Designing a minibinder against a transcriptional repressor from Actinomycetota

Target sequence: MSAQAKTSPQSAWAEHALTTLADAGYRRGGARTAVVEALAGHDCAVTALDLDDELRRRRPPVGRASVYRALEQLEQLGLVQRIEVCRGTAGFERVDPTGHHHHHAICRDCGRMVPFEDSSLERALEQVAGEMSFDVTEHDVVLRGRCERCAD

Starting binder sequence: DENDFDADIDVTEDDDSVNATITLKNLKKDVKIVIIFQGKRYEFRVKATADGKSILRVRLKKDKGKTTLFLFVGPKNGKYTGAFIYKSKR

Here is the predicted structure of the unmutated complex.
Amino acid sequence: MSAQAKTSPQSAWAEHALTTLADAGYRRGGARTAVVEALAGHDCAVTALDLDDELRRRRPPVGRASVYRALEQLEQLGLVQRIEVCRGTAGFERVDPTGHHHHHAICRDCGRMVPFEDSSLERALEQVAGEMSFDVTEHDVVLRGRCERCAD
Amino acid sequence: DENDFDADIDVTEDDDSVNATITLKNLKKDVKIVIIFQGKRYEFRVKATADGKSILRVRLKKDKGKTTLFLFVGPKNGKYTGAFIYKSKR
């Protein structure tokens, strides 16, 4: 008998991520599973430092090297997107399987990562790409400034 | 609520394929359906209709092995939503 279930996008992403890791030859379980599950619990981008801190408090704790290695593997497989917050600090966010993507505004003072999207911006980028003799395959837009709390 | 649609997904399996029927109701704007099946990605655009009801039927040839299917649909109210998992009990 087959089984199907409607599930949250976060849970479906997590199971998809674990399946993709297994298909790429990585053993299921351990640190990679812990990282995937923690990422599914974050609705917004999270820094590697905050994720490391969260997972080190687990019992058994997940080691820092394992967290960063898992994030690298997930990024290489296209399951997470890296966001450069500042020098030496990276944020990570789950990649939307439907290709729905957004960009980030980053507070230079506190590091807050604010998602945004704009259809006019996307159309403008498509127009520019169409006028270039360059095979454009991806784009990232980052706005940098101060968030409302830090601008006081 | 700009595009607060409902999705009803039914997946069946025969000897050589997996069949997905996706029924969308109250669909006010076009959405994308992404199916990930046996390492392959399939993408479909579903247009909104005047009565808000749309049906997508997809037949995917299966290879030997597990027939896990992931299905994602969106955007819904500016965010993607509607995710389903099918696992064969073979």
């Amino acid at each position: 008998m087959s089984a199907q279930a409607k599930t949250s996008p976060q849970s479906a992403w997590a199971e998809h991520a674990l399946t993709t890791l297994a298909d790429a030859g990585y053993r299921r379980g351990g640190a990679r599973t812990a990282v995937v599950e923690a990422l599914a619990g974050h609705d917004c981008a999270v820094t590697a430092l905050d994720l490391d801190d969260e997972l080190r408090r687990r019992r058994p704790p997940v080691g820092r090297a394992s967290v960063y290695r898992a994030l690298e593997q997930l990024e290489q497989l296209g399951l997470v997107q890296r966001i450069e917050v500042c020098r030496g600090t990276a944020g990570f966010e789950r990649v939307d399987p439907t290709g729905h993507h957004h960009h980030h505004a980053i507070c230079r003072d506190c590091g807050r990562m604010v998602p945004f999207e704009d259809s006019s911006l996307e159309r403008a980028l498509e127009q520019v790409a169409g006028e270039m003799s360059f095979d454009v395959t991806e784009h990232d837009v980052v706005l940098r400034g101060r968030c409302e709390r830090c601008a006081d | 609520d700009e595009n607060d649609f409902d999705a009803d997904i039914d997946v069946t399996e025969d000897d050589d394929s997996v069949n997905a029927t996706i029924t969308l109701k109250n669909l006010k704007k076009d959405v994308k359906i992404v199916i990930i099946f046996q390492g392959k990605r399939y993408e479909f655009r579903v247009k909104a209709t005047a009565d808000g009801k749309s049906i997508l039927r997809v037949r995917l040839k299966k290879d030997k092995g597990k027939t896990t299917l992931f299905l994602f649909v969106g955007p819904k109210n500016g965010k993607y939503t509607g995710a389903f998992i099918y696992k064969s009990k073979r």

All structures and outcomes here came from computation, and none was measured in an assay.

1. The mutant with phenylalanine 70 to histidine and glycine 78 to alanine was predicted to lose affinity against the reference, meaning the best design so far, here the starting binder. Phe70, on strand 6, had rested against the target's helical Glu15, His16 and Thr19, while the backbone of Gly78, in a loop, had hydrogen-bonded to target His100. The mutant could not be placed reliably. A more polar ring or a less flexible loop might have been responsible.

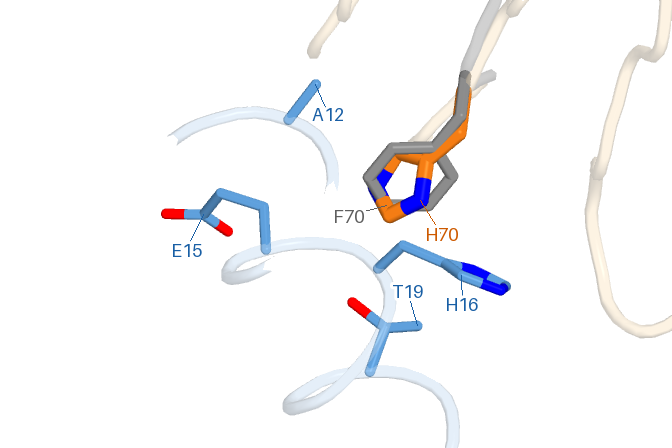
Phenylalanine 70 to histidine near target Glu15, His16 and Thr19, with the old side chain gray, the new one orange and target residues blue. Dashes in these pictures mark polar contacts in a single prediction; a bond that most other predictions lack is treated as absent in the text.

2. The binder bearing lysine 32 to histidine and phenylalanine 72 to isoleucine was expected to engage the target far less tightly than the reference did. Lys32, on strand 3, had lain against target Thr98 and hydrogen-bonded to its backbone. Phe72, on strand 6, had bridged Ala12 in the target's helix and Pro97 in its loop. No dependable complex emerged. Histidine has less reach than lysine and isoleucine lacks a flat ring, so either could have mattered.

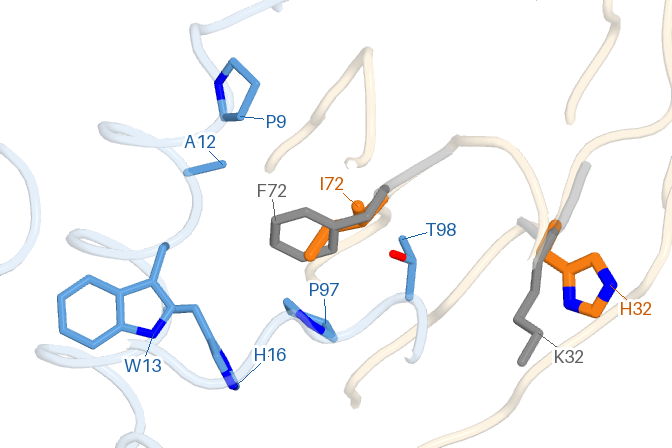
Phenylalanine 72 to isoleucine and lysine 32 to histidine, with target Ala12, Pro97 and Thr98.

3. With phenylalanine 72 to leucine alone, the predicted interaction was strongly disfavoured. The binding arrangement became uncertain, although leucine is also hydrophobic. This suggested that spanning the target's Ala12 and Pro97 depended on the size and shape of the ring as well as its nonpolar character.

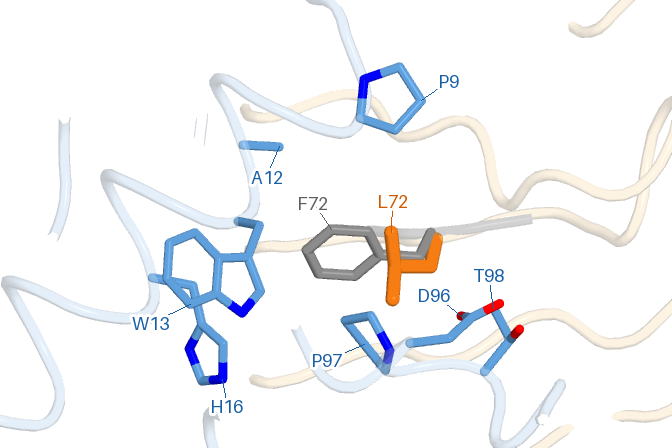
Phenylalanine 72 to leucine, laid onto the reference's pose, with target Ala12, Trp13 and Pro97.

4. The phenylalanine 70 to tryptophan mutant lost much of its predicted affinity. It found no convincing position on the target. Tryptophan preserved aromatic character, but its fused rings may have fitted poorly where phenylalanine had lain against target Glu15, His16 and Thr19.

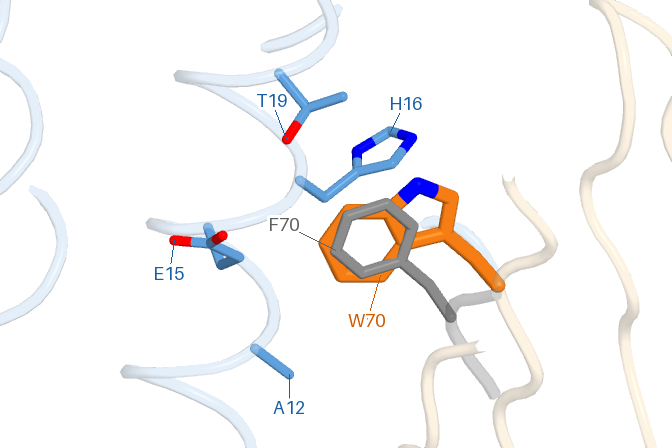
Phenylalanine 70 to tryptophan, with target Glu15, His16 and Thr19.

5. The binder bearing phenylalanine 72 to threonine was modelled as engaging the target much less tightly than the reference. Again the complex was poorly defined. Small, branched and partly polar, threonine probably could not cover the nonpolar surface of target Ala12 and Pro97.

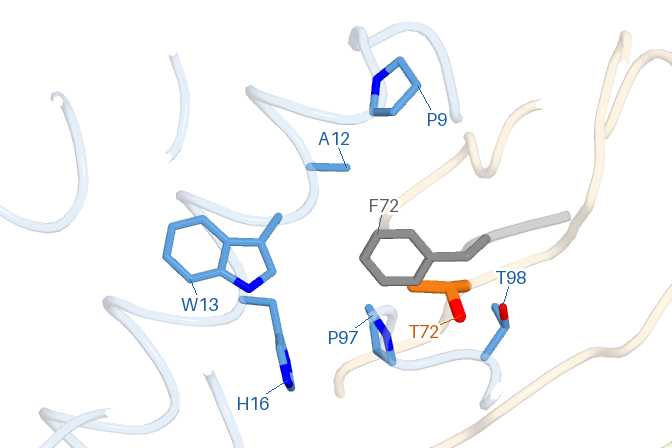
Phenylalanine 72 to threonine, with target Ala12, Trp13 and Pro97.

6. Replacing alanine 83 with proline strongly disfavoured the computed interaction. Ala83, on strand 7, had shared a backbone hydrogen bond with Thr7 in the target's N-terminal strand. Proline has no amide hydrogen to donate and tends to distort strands, so disrupted pairing was a likely reason that no trustworthy complex formed in the model.

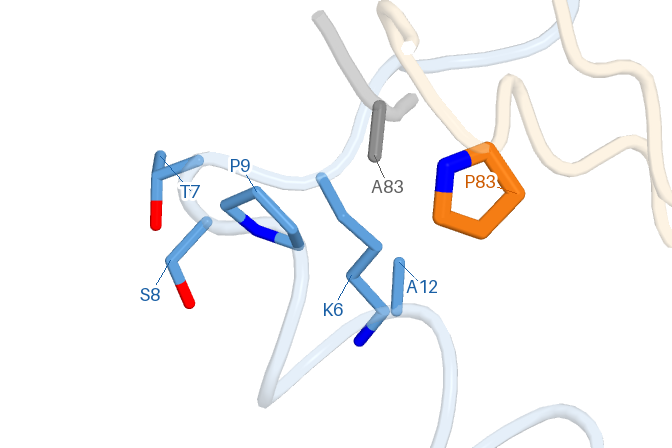
Alanine 83 to proline, with target Lys6, Thr7 and Ser8.

7. The isoleucine 85 to aspartate mutant was predicted to lose affinity. Ile85, also on strand 7, had paired its backbone with target Ala5 and nestled against Thr7, Ala12 and Glu15. Aspartate instead put a negative charge near Glu15, a probable source of repulsion. Binder Val11 and Lys87 lost their backbone bonds to target Gln4 and Ala3, respectively, and binder Tyr86 left target Ser2. A new contact between binder Pro75 and target His100 apparently did not compensate.

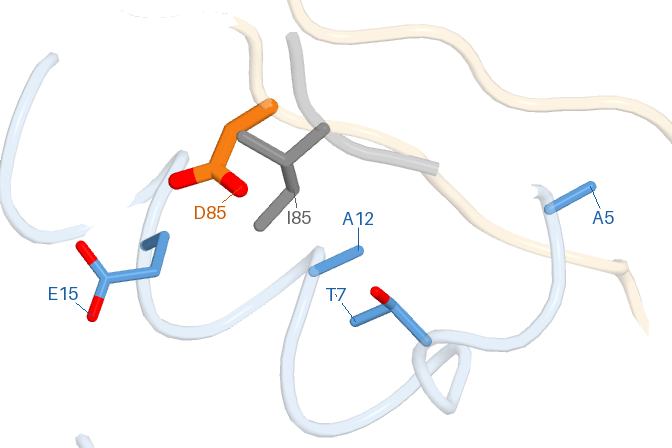
Isoleucine 85 to aspartate, with target Ala5, Thr7, Ala12 and Glu15.

8. The binder bearing valine 34 to threonine and isoleucine 85 to phenylalanine was expected to hold the target far less tightly than the reference. Val34, on strand 3, had touched target Thr98, and Ile85 had sat between the target's strand and helix. The mutant's placement was unreliable. Added polarity at 34 and crowding at 85 were both plausible causes, and could not be separated.

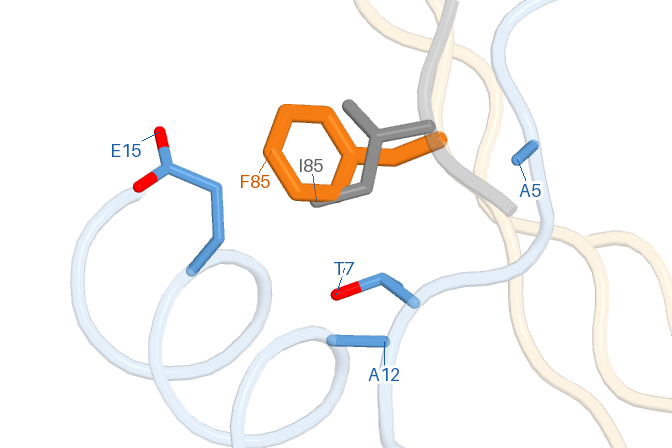
Isoleucine 85 to phenylalanine, with target Thr7, Ala12 and Glu15.

9. With phenylalanine 72 to histidine, the modelled interaction was heavily disfavoured. Histidine kept a flat ring, yet gave no well-defined complex. Its smaller, more polar ring presumably suited target Ala12 and Pro97 poorly. Together with the leucine mutant, this suggested that the site needed both a ring and a nonpolar surface.

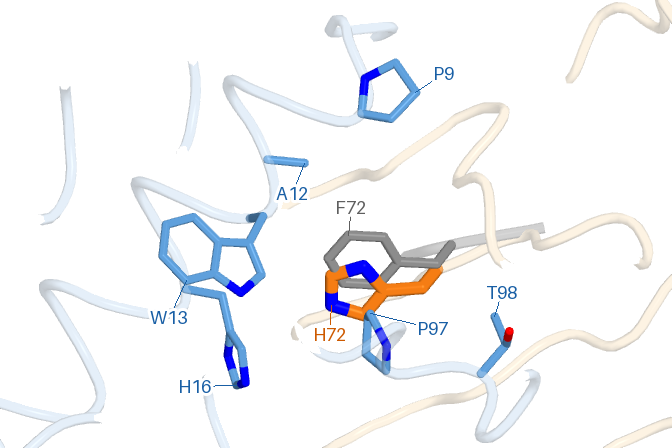
Phenylalanine 72 to histidine, with target Ala12, Trp13 and Pro97.

10. The mutant with lysine 79 to alanine and tyrosine 80 to lysine gained predicted affinity and became the reference. In this binder loop, position 79 made no persistent target contact before or after. Tyr80 had lain against target Pro9, Asp96 and Pro97, whereas Lys80 made no lasting contact. The contacts at these positions therefore did not explain the gain, and neither replacement could be credited alone. Both were carried forward.

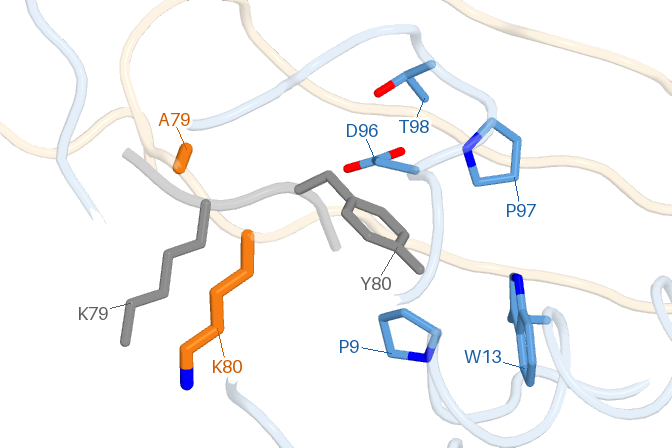
Tyrosine 80 to lysine and lysine 79 to alanine, with target Pro9, Asp96 and Pro97.

11. The binder bearing phenylalanine 72 to tyrosine and tyrosine 86 to phenylalanine was predicted to engage the target far less tightly than the new reference. In that reference, Phe72 touched target Trp13 as well as Ala12 and Pro97. Tyr72 kept only the latter two, and binder Phe70 lost its contact with target Thr19. On strand 7, Phe86 met target Ser2, Ala3 and Gln4 just as Tyr86 had. The added hydroxyl at 72 was thus the likelier cause, though it was not tested alone.

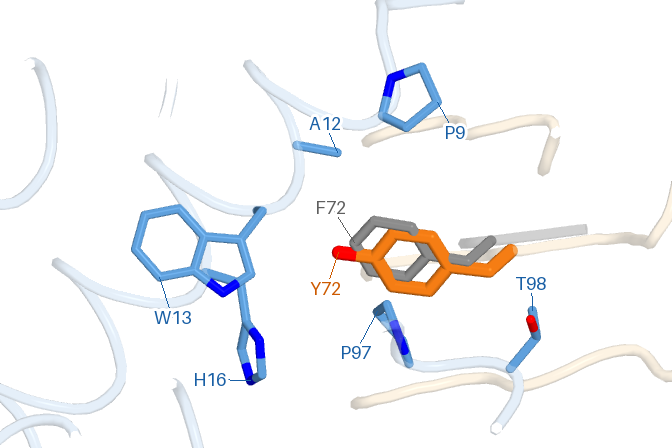
Phenylalanine 72 to tyrosine, with target Ala12, Trp13 and Pro97.

12. Changing glycine 74 to glutamine strongly disfavoured the predicted interaction. Gly74, on strand 6, had only grazed target Thr98, yet the mutant could not be positioned with any certainty. Glycine may have left room for the target's loop, or allowed a backbone shape that glutamine resisted. A residue with little contact could still be hard to replace.

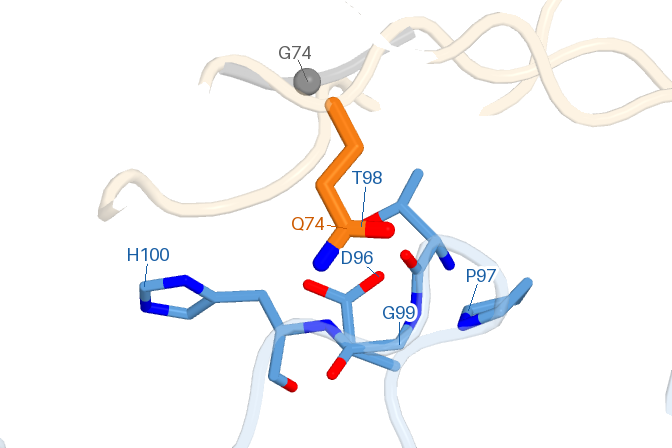
Glycine 74 to glutamine, laid onto the reference's pose, with target Pro97, Thr98 and Gly99.

13. The lysine 89 to histidine mutant kept roughly the same predicted affinity. Lys89, in the binder's tail, had brushed target Met1, and His89 formed a backbone hydrogen bond with it. A bond between two chain ends, which are often mobile, probably added little. The replacement was not retained.

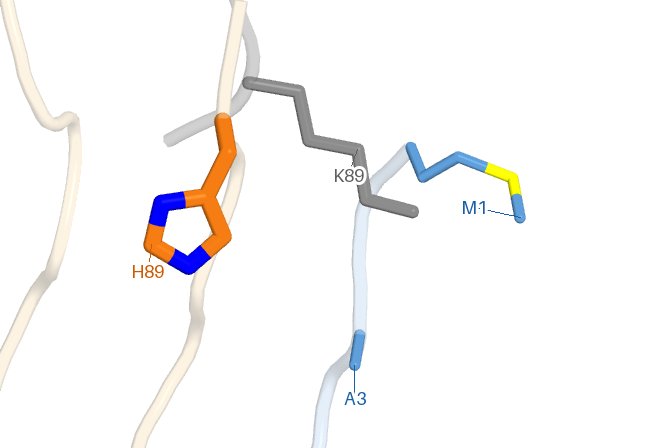
Lysine 89 to histidine, with target Met1 and Ala3.

14. The binder bearing lysine 32 to tyrosine and isoleucine 36 to glutamine was computed to bind much less tightly than the reference. Tyr32 lost both the packing and the hydrogen bond that lysine had made with target Thr98. Gln36, on strand 3, still touched target His16 as isoleucine had, and binder Lys80 gained a contact with target Pro9. Losing the hold on Thr98 was the more visible change, but the polarity of glutamine may also have contributed.

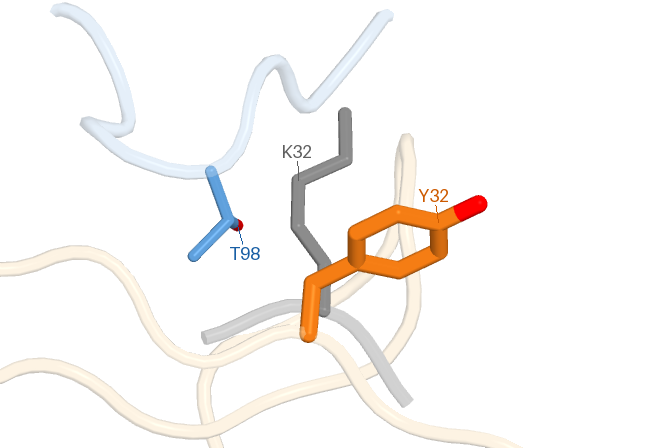
Lysine 32 to tyrosine, with target Thr98.

15. With lysine 80 to proline, the predicted interaction was favoured, and this mutant became the reference. Lys80 had lacked a stable partner, whereas Pro80 settled against target Pro9, Asp96 and Thr98. Binder Phe72 now also reached target Pro9, and binder Ala79 met target His100. The compact, rigid ring probably fitted this spot and steadied the loop. Tyrosine had also made contacts here, so fit seemed to matter more than contact alone. Unlike position 83, this position had no strand pairing for proline to disturb.

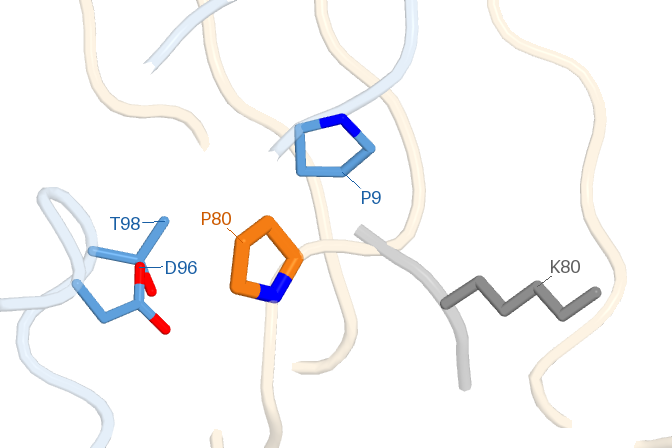
Lysine 80 to proline, with the old binder laid onto the new pose beside target Pro9, Asp96 and Thr98.

16. The mutant with phenylalanine 72 to tyrosine and phenylalanine 84 to glycine suffered a large loss of predicted affinity. Tyr72 kept target Pro9, Ala12 and Pro97, reached Thr98 and hydrogen-bonded to the backbone of Ala12 and Trp13, but no longer packed against Trp13. On strand 7, Phe84 had lain against target Lys6, while Gly84 only skimmed Ala5, Lys6 and Thr7. Binder Ala83 gained a contact with target Pro9, and binder Phe70 again lost target Thr19. The hydroxyl may have shifted the binder along the helix, and glycine may have loosened the strand. Their effects could not be separated, and neither was kept.

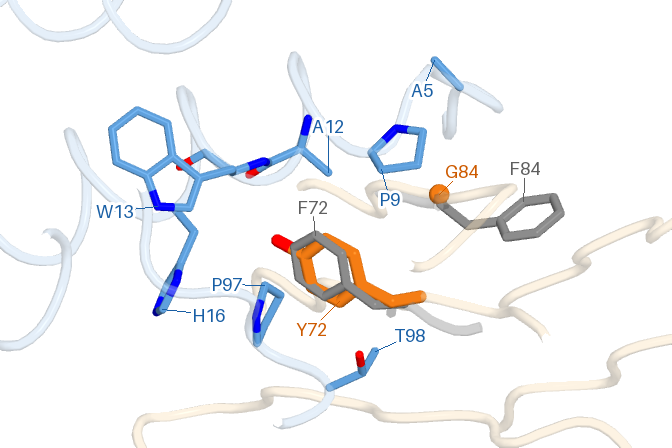
Phenylalanine 72 to tyrosine and phenylalanine 84 to glycine, with target Ala5, Ala12, Trp13 and Pro97.

The best design overall was mutant 15, which differed from the start by lysine 79 to alanine and tyrosine 80 to proline. Its interface was modelled with confidence, and it was predicted to bind far better than the starting binder.

Final binder sequence: DENDFDADIDVTEDDDSVNATITLKNLKKDVKIVIIFQGKRYEFRVKATADGKSILRVRLKKDKGKTTLFLFVGPKNGAPTGAFIYKSKR

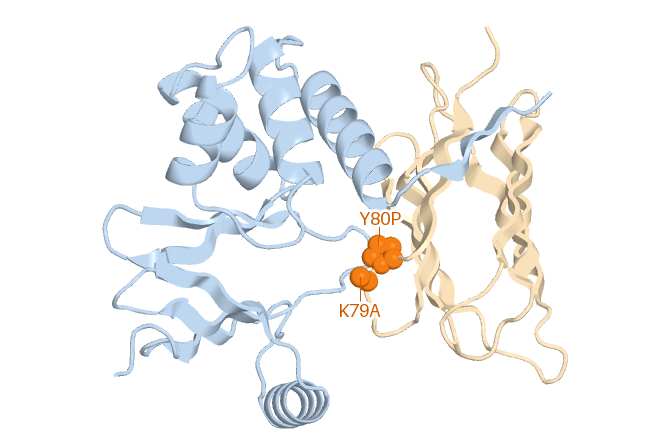
The whole final complex, with the target pale blue, the binder pale orange and the side chains that differ from the start as orange spheres.

The predictions favoured a binder that held three parts of this target together. Along the target's N-terminal strand, they favoured regular backbone pairing of binder Ala83 with Thr7 and binder Ile85 with Ala5, with binder Phe84 covering Lys6. Against the target's helix, they favoured phenylalanine at 70 and a branched hydrophobic residue at 85, while binder Lys87 formed a salt bridge with target Glu15. Between that helix and target Pro97, position 72 did best with phenylalanine, and every mutant that altered it fared far worse. At the target's loop, the preferred design kept binder Lys32 and Arg41 as hydrogen-bond donors to the backbone of Thr98 and Pro97, with glycine at 74 and a compact Ala79 and Pro80 nearby.

The predictions argued against proline within the pairing strand, negative charge beside target Glu15, a larger ring at 70, a long side chain at 74, and smaller or more polar residues at 72. The evidence for Lys32, Val34, Ile36 and Phe84 was less direct, because those binder residues were only ever replaced alongside another.